# Mutating a nanobody against a Bacillaceae DUF2533 domain-containing protein

Target sequence, possibly one domain of the full protein: MSNVHEAISQHSKKQHNHIQSFLRLEAKRESFIEEAIQLCVNSLPFDVDKINQVTKQMNHLATEGIVPTRKLVTTDMVLEFVKRKYHK

Starting nanobody (VHH) sequence: EVQLVESGGGVVQPGGSLRLSCAASGFASGFPSMYWYRQAAGIERELIASIADDDSTMYVDSVKGRFTISRDNSENTMYLQMNSLRAEDTGLYYCASRFELLRTKSGDLDYWGQGTLVTVSS

The predicted pose of the binder on its target:
């Protein structure tokens, strides 16, 4: 005889794991964005490839469940951010 | 340069409706999270509604159920539909935006419009 409590618990665990995967990827993406920002602030070369590899992973995760997508980051977005926040 | 321009303010009687617009231009990629603030005389600006880049919305309790935020990405325009207006809704209404590279770290809003005046009087 199936356990309704166990089935509900399994569904809740799957949703929790999906959300935790999203949160891990978002934190990783933001860490790479902070790295690109720091390089740009110090007038060092930077790129967005690491950021966008994570962005694509996050967008793939969003096709498998209810989590948000994220936009690809361009070098112009990083430059604009540094100009606005640090060019004082 | 990012620019935000509000319009649609005016004078209306209590119980009336107004629709505000915020035209946005100059964003490097896409249409970002957008915010409506209002400022009554002698008071600091207060957040009243927001719409994120994934279209999720938030309203403060004083406007929930009466105001609806929406946007048209093809026109780069955000709207605030204000129904059942009350005298306490009188104020200068601003749209604002944050440059959202870092979504988990809140910061000051980066871009503000000039404001559009809403007057609710009998």
């Amino acid at each position: 005889m199936s356990n309704v409590h166990e089935a509900i618990s399994q569904h809740s665990k799957k949703q929790h794991n999906h959300i935790q995967s999203f949160l891990r990827l978002e934190a990783k993406r933001e860490s790479f964005i902070e790295e690109a920002i720091q390089l740009c602030v110090n007038s060092l070369p930077f790129d967005v490839d690491k950021i966008n590899q994570v962005t694509k992973q996050m967008n793939h995760l969003a096709t498998e469940g209810i989590v948000p997508t994220r936009k690809l980051v361009t070098t112009d977005m990083v430059l604009e951010f540094v100009k606005r926040k640090y060019h004082k | 340069e990012v620019q935000l321009v509000e319009s649609g303010g005016g004078v209306v009687q209590p119980g009336g409706s107004l629709r505000l617009s915020c035209a946005a231009s100059g964003f490097a990629s896409g249409f970002p999270s957008m915010y409506w603030y209002r400022q009554a005389a002698g008071i600091e600006r207060e957040l009243i509604a927001s719409i994120a880049d994934d279209d999720s919305t938030m309203y403060v309790d004083s406007v929930k159920g009466r105001f609806t935020i929406s946007r048209d990405n093809s026109e780069n325009t955000m709207y605030l539909q204000m129904n059942s207006l009350r005298a306490e809704d009188t104020g200068l209404y601003y749209c604002a935006s944050r440059f959202e590279l870092l979504r988990t770290k809140s910061g000051d809003l980066d871009y503000w419009g000039q404001g559009t005046l809403v007057t609710v009087s009998s």

The site on the target was mostly helical. One stretch supplied Glu26, Arg29, Glu30, Ile33, Glu34 and Ile37, and another supplied Asp76, Met77, Val78, Glu80, Phe81, Arg84 and Lys85, with Arg70, Lys71 and Thr74 in loops. Residues are numbered sequentially along each chain, not by an antibody scheme, and CDR1 to CDR3 are the binder's variable loops.

Every structure and effect on binding described here is a computed best guess, not a measurement. Each trial mutated the best design so far, called the parent, and was compared with it. The starting design could not be placed on the target with confidence.

## Trial 1: Ala28→Thr + Lys105→Arg + Asp108→Pro

Ala28→Thr in CDR1, with Lys105→Arg + Asp108→Pro in CDR3, was predicted to be tolerated, without gain. Thr28 only grazed target Glu80, Pro108 only grazed target Lys85, and Arg105 found no steady partner. Such marginal contacts presumably added little, and the mutations were not kept.

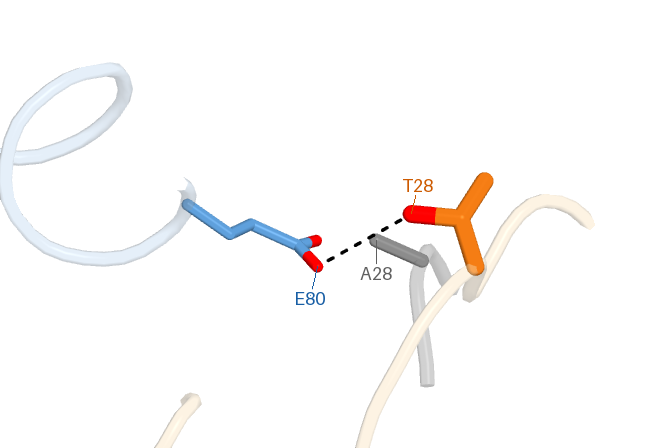
Ala28→Thr near target Glu80, with the old binder laid onto the new pose, the old side chain in gray, the new in orange and the target residue in blue. These views use one predicted model apiece and draw its polar contacts as dashes; only those that persist from model to model count as bonds in the text.

## Trial 2: Ala28→Thr + Ser29→Ile + Leu102→Arg

The calculation disfavored Ala28→Thr + Ser29→Ile in CDR1 combined with Leu102→Arg in CDR3, so the parent stayed. Replacing leucine with a charged side chain is a large chemical change, but neither design had a reliable placement, so contacts could not assign blame.

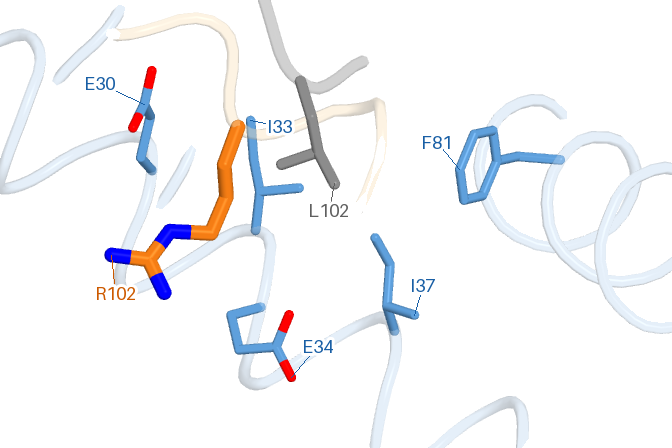
Leu102→Arg with target Glu30, Ile33, Glu34, Ile37 and Phe81.

## Trial 3: Arg103→Gly + Asp110→Ile

With Arg103→Gly + Asp110→Ile, the design was expected to be a weaker binder and was dropped. CDR3 lost two charged side chains, but the binding geometry remained too uncertain to explain the result.

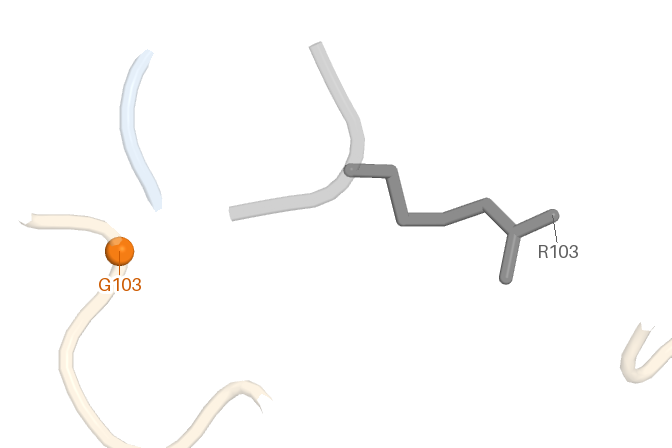
Arg103→Gly, with the old binder laid onto the new pose and no target residue close enough to draw.

## Trial 4: Met58→Lys

Met58→Lys in CDR2 was predicted to be neutral. Trading a hydrophobic side chain for a positive one left the binder's placement unresolved, and the parent was retained.

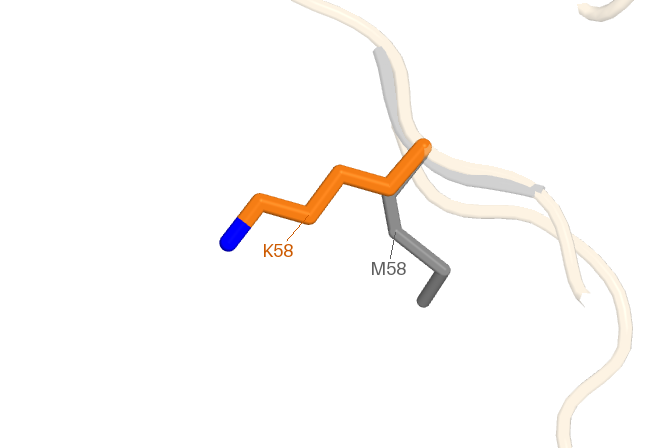
Met58→Lys, with the old binder laid onto the new pose and no target residue within drawing range.

## Trial 5: Ala28→Thr + Pro32→Asp + Leu109→Ile

Ala28→Thr + Pro32→Asp in CDR1, with Leu109→Ile in CDR3, was predicted to be advantageous, and all three were carried forward. The binder now had a defined position on the target, although none of the new residues made a steady contact. Removing a proline frees the backbone, so the benefit may have come through loop shape, but no single mutation could be credited.

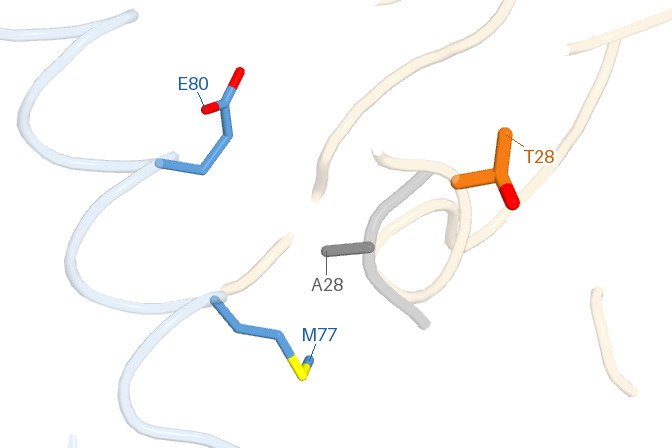
Ala28→Thr with target Met77 and Glu80.

## Trial 6: Phe27→Tyr

Phe27→Tyr in CDR1 was predicted to be tolerated, but was not adopted. Phe27 had rested against target Asp76, Met77 and Glu80, whereas the more polar tyrosine made no lasting contact. The loop appeared to compensate: binder Phe31 reached target Met77, and a backbone hydrogen bond to target Lys71 came from binder Gly30 instead of Ser29 and Phe31.

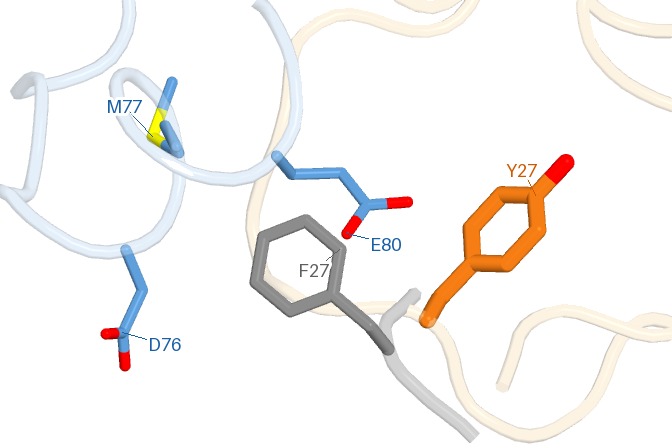
Phe27→Tyr with target Asp76, Met77 and Glu80.

## Trial 7: Leu101→Val

Leu101→Val in CDR3 was predicted to be severely damaging and was rejected. Leu101 had nestled among target Ile33, Ile37, Val73, Met77, Val78 and Phe81, a hydrophobic patch spanning both helical stretches. With valine, the binder could no longer be placed reliably. Valine is shorter and branches next to the backbone, so it probably could not reach as far into the patch.

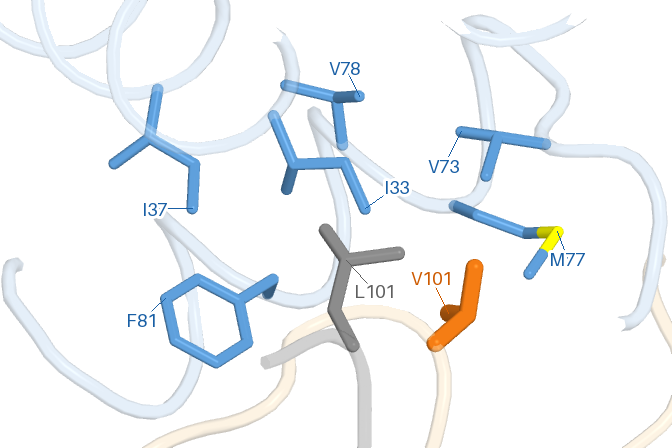
Leu101→Val laid onto the earlier design's pose, with target Ile33, Ile37, Val73, Met77, Val78 and Phe81.

## Trial 8: Phe31→Arg + Leu102→Phe

The calculation favored Phe31→Arg + Leu102→Phe, which became the parent. In CDR3, Phe102 kept leucine's contacts with target Glu30, Ile33, Glu34 and Ile37, and its larger ring also reached target Phe81. In CDR1, position 31 lost its backbone hydrogen bond to target Lys71, and Phe27 lost its packing.

Meanwhile, target Arg84 gained a salt bridge with binder Asp32 and packing from binder Phe99 and Asp110. These gains plausibly outweighed the losses, though neither mutation was tested alone.

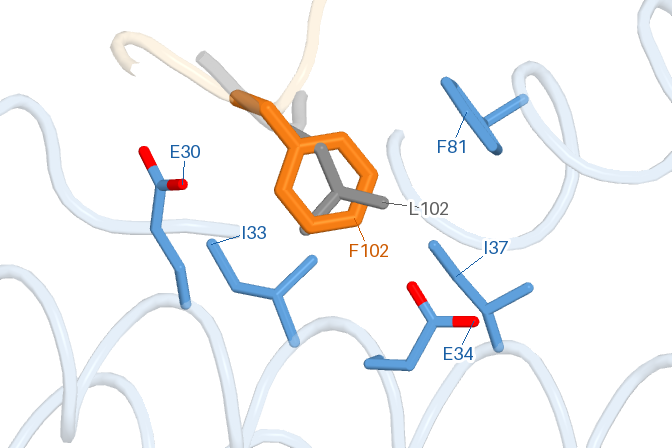
Leu102→Phe with target Glu30, Ile33, Glu34, Ile37 and Phe81.

## Trial 9: Asp32→Asn + Leu101→Phe

Asp32→Asn + Leu101→Phe was expected to give a much weaker binder and was discarded. In the parent, Asp32 formed the salt bridge with target Arg84, and Leu101 lay against target Ile33, Met77, Val78 and Phe81. The variant had no dependable placement. Asparagine lacks the charge for that bridge, and phenylalanine may have been too bulky for leucine's spot, so either or both could have been responsible.

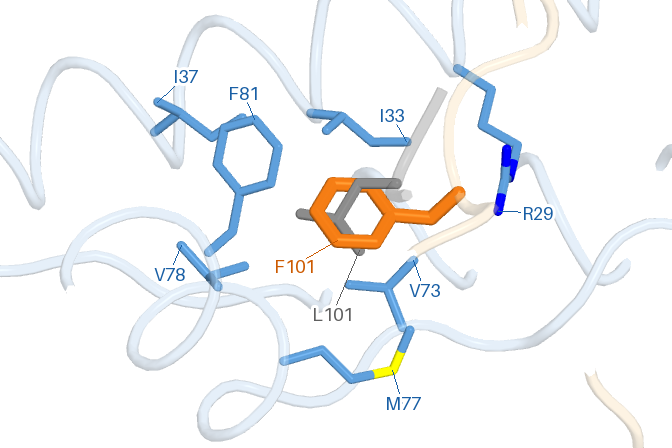
Leu101→Phe with target Arg29, Ile33, Ile37, Val73, Met77, Val78 and Phe81.

## Trial 10: Ser33→Asp

Ser33→Asp in CDR1 was predicted to be advantageous and was kept. Neither side chain steadily touched the target, which suggested an indirect effect. Binder Asp53 in CDR2 came to lie against target Lys71, and binder Arg103 no longer held its charge close to that of target Arg70, which may have eased a repulsion.

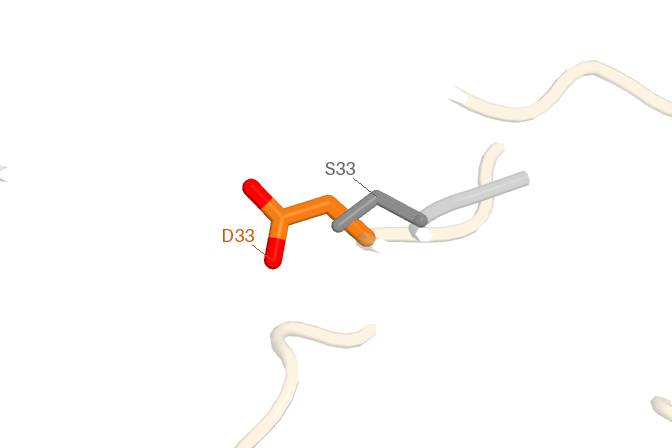
Ser33→Asp, with no target residue near enough to draw.

## Trial 11: Met58→Lys

Met58→Lys, now on a different parent, was again predicted to be tolerated and again not kept. Neither methionine nor lysine engaged the target consistently, as expected for a CDR2 position outside the interface.

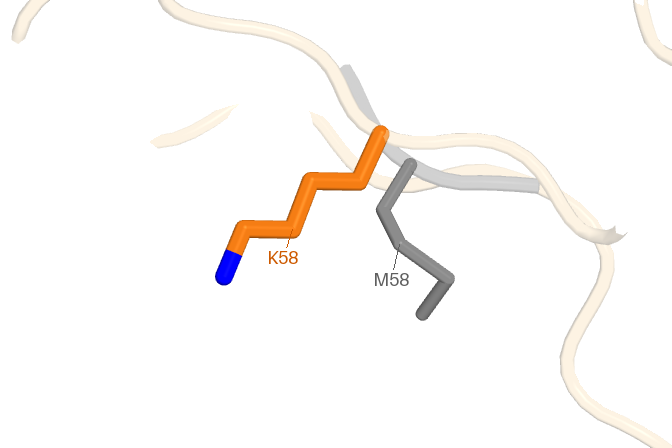
Met58→Lys, with no target residue close enough to show.

## Trial 12: Gly30→Ala + Lys105→Arg

Gly30→Ala in CDR1 with Lys105→Arg in CDR3 was strongly disfavored by the calculation, and the parent stood. Arg105 formed a salt bridge with target Glu34, which lysine had only brushed. However, Ala30 lost glycine's light touch on target Met77, and binder Ser29 came off target Asp76.

Glycine allows backbone shapes that alanine resists, so CDR1 may have been strained, although the mutations were not separated. A new salt bridge did not ensure a better design.

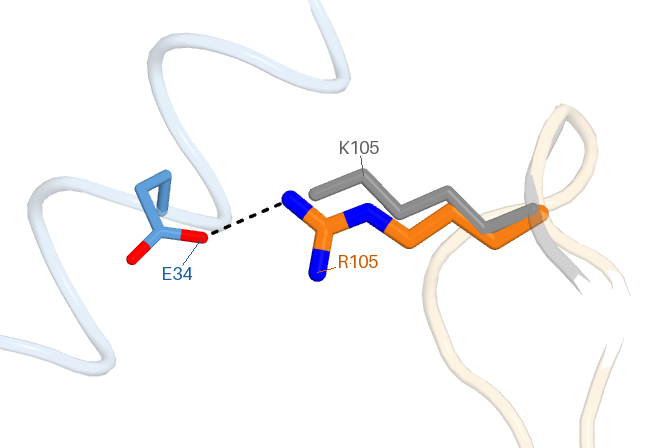
Lys105→Arg with target Glu34.

## Trial 13: Ser29→Leu

With Ser29→Leu in CDR1, the design was expected to be a stronger binder, and it became the parent. Ser29 had lain against target Asp76 and Met77, while Leu29 had no steady contact, and binder Thr28 lost a hydrogen bond to target Glu80. In exchange, binder Arg31 settled onto target Met77 and left the like charge of target Lys71. The benefit probably came from this rearrangement.

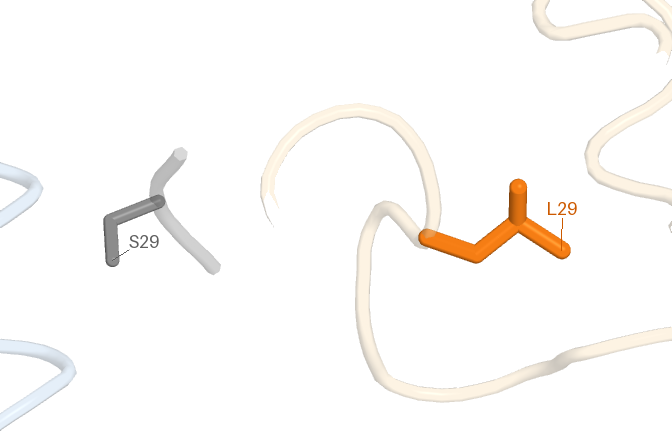
Ser29→Leu, with the old binder laid onto the new pose and no target residue near enough to draw.

## Trial 14: Thr104→Ser

Thr104→Ser in CDR3 was predicted to be highly damaging and was rejected. Thr104 had packed against target Glu26 and Glu30, hydrogen bonding to Glu30 through both backbone and side chain. Serine merely skimmed target Glu30 and Arg70, and binder Asp53 lost its packing against target Lys71. Since serine keeps the hydroxyl, threonine's methyl group probably supplied packing and helped orient those bonds.

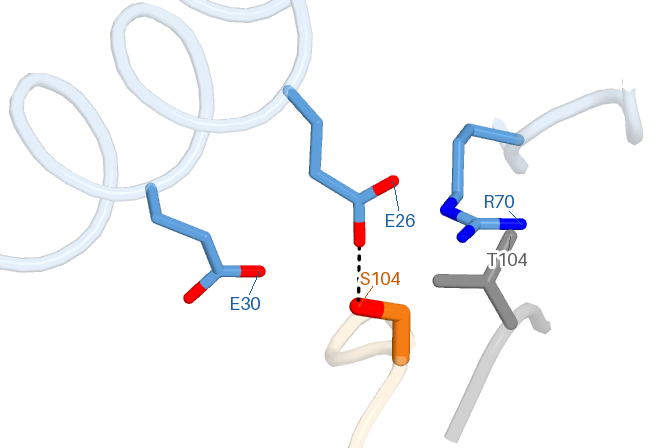
Thr104→Ser with target Glu26, Glu30 and Arg70, the old binder laid onto the new pose.

## Trial 15: Thr104→His

Thr104→His was disfavored by the calculation, less heavily than serine, and threonine stayed. Histidine kept a hydrogen bond to target Glu30 but not threonine's packing. Binder Phe102 also came off target Glu34, and binder Arg103 lost its backbone hydrogen bond to target Glu30. The larger ring may have displaced its neighbors, with the surviving bond limiting the cost.

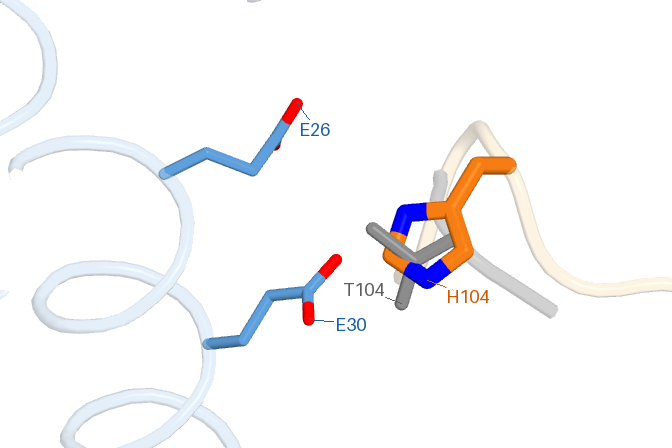
Thr104→His with target Glu26 and Glu30.

## Trial 16: Phe99→Tyr

Phe99→Tyr in CDR3 was expected to give a far weaker binder and was not kept. Tyrosine preserved the packing against target Met77, Glu80, Phe81 and Arg84 and the backbone hydrogen bond to target Lys85, and it added a hydrogen bond to the backbone of Met77. Binder Phe27 gained contact with target Arg84, while binder Arg31 left target Met77. Accommodating the hydroxyl may have been costly, but the contacts did not explain so large a loss.

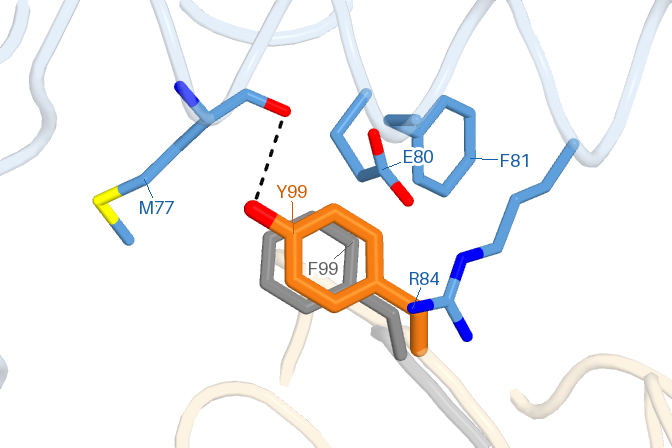
Phe99→Tyr with target Met77, Glu80, Phe81 and Arg84.

## The final design

The best design came from trial 13 and carried Ala28→Thr + Ser29→Leu + Phe31→Arg + Pro32→Asp + Ser33→Asp + Leu102→Phe + Leu109→Ile. It was expected to be a much stronger binder than the start, and its interface was modelled with confidence.

Final sequence: EVQLVESGGGVVQPGGSLRLSCAASGFTLGRDDMYWYRQAAGIERELIASIADDDSTMYVDSVKGRFTISRDNSENTMYLQMNSLRAEDTGLYYCASRFELFRTKSGDIDYWGQGTLVTVSS

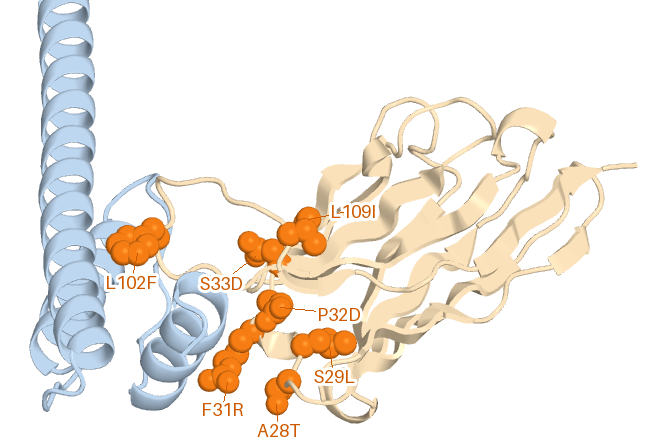
The whole final complex, with the target in pale blue, the binder in pale orange and side chains that differ from the start as orange spheres.

## What this target wants from a binder

The predictions favor a hydrophobic CDR3 center, with binder Phe99, Leu101 and Phe102 covering target Ile33, Ile37, Met77, Val78 and Phe81. Polar contacts flank it. Binder Thr104 and the Arg103 backbone hydrogen bond to target Glu30, while the binder's acidic Asp32 and Asp110 pair with target Arg84, and Asp110 also with target Lys85. Binder Arg31, Asp53 and Tyr111 add packing against target Met77, Lys71 and Arg84, respectively.

CDR1 appears to offer room for indirect gains, as with Leu29 and Asp33, both of which accompanied relief of like-charge proximity at target Lys71 or Arg70. The predictions argue against valine at binder position 101, serine or histidine at 104 and tyrosine at 99, and against the pairs Asp32→Asn + Leu101→Phe and Gly30→Ala + Lys105→Arg. At the center of this interface, even one carbon fewer or one hydroxyl more can carry a large predicted cost.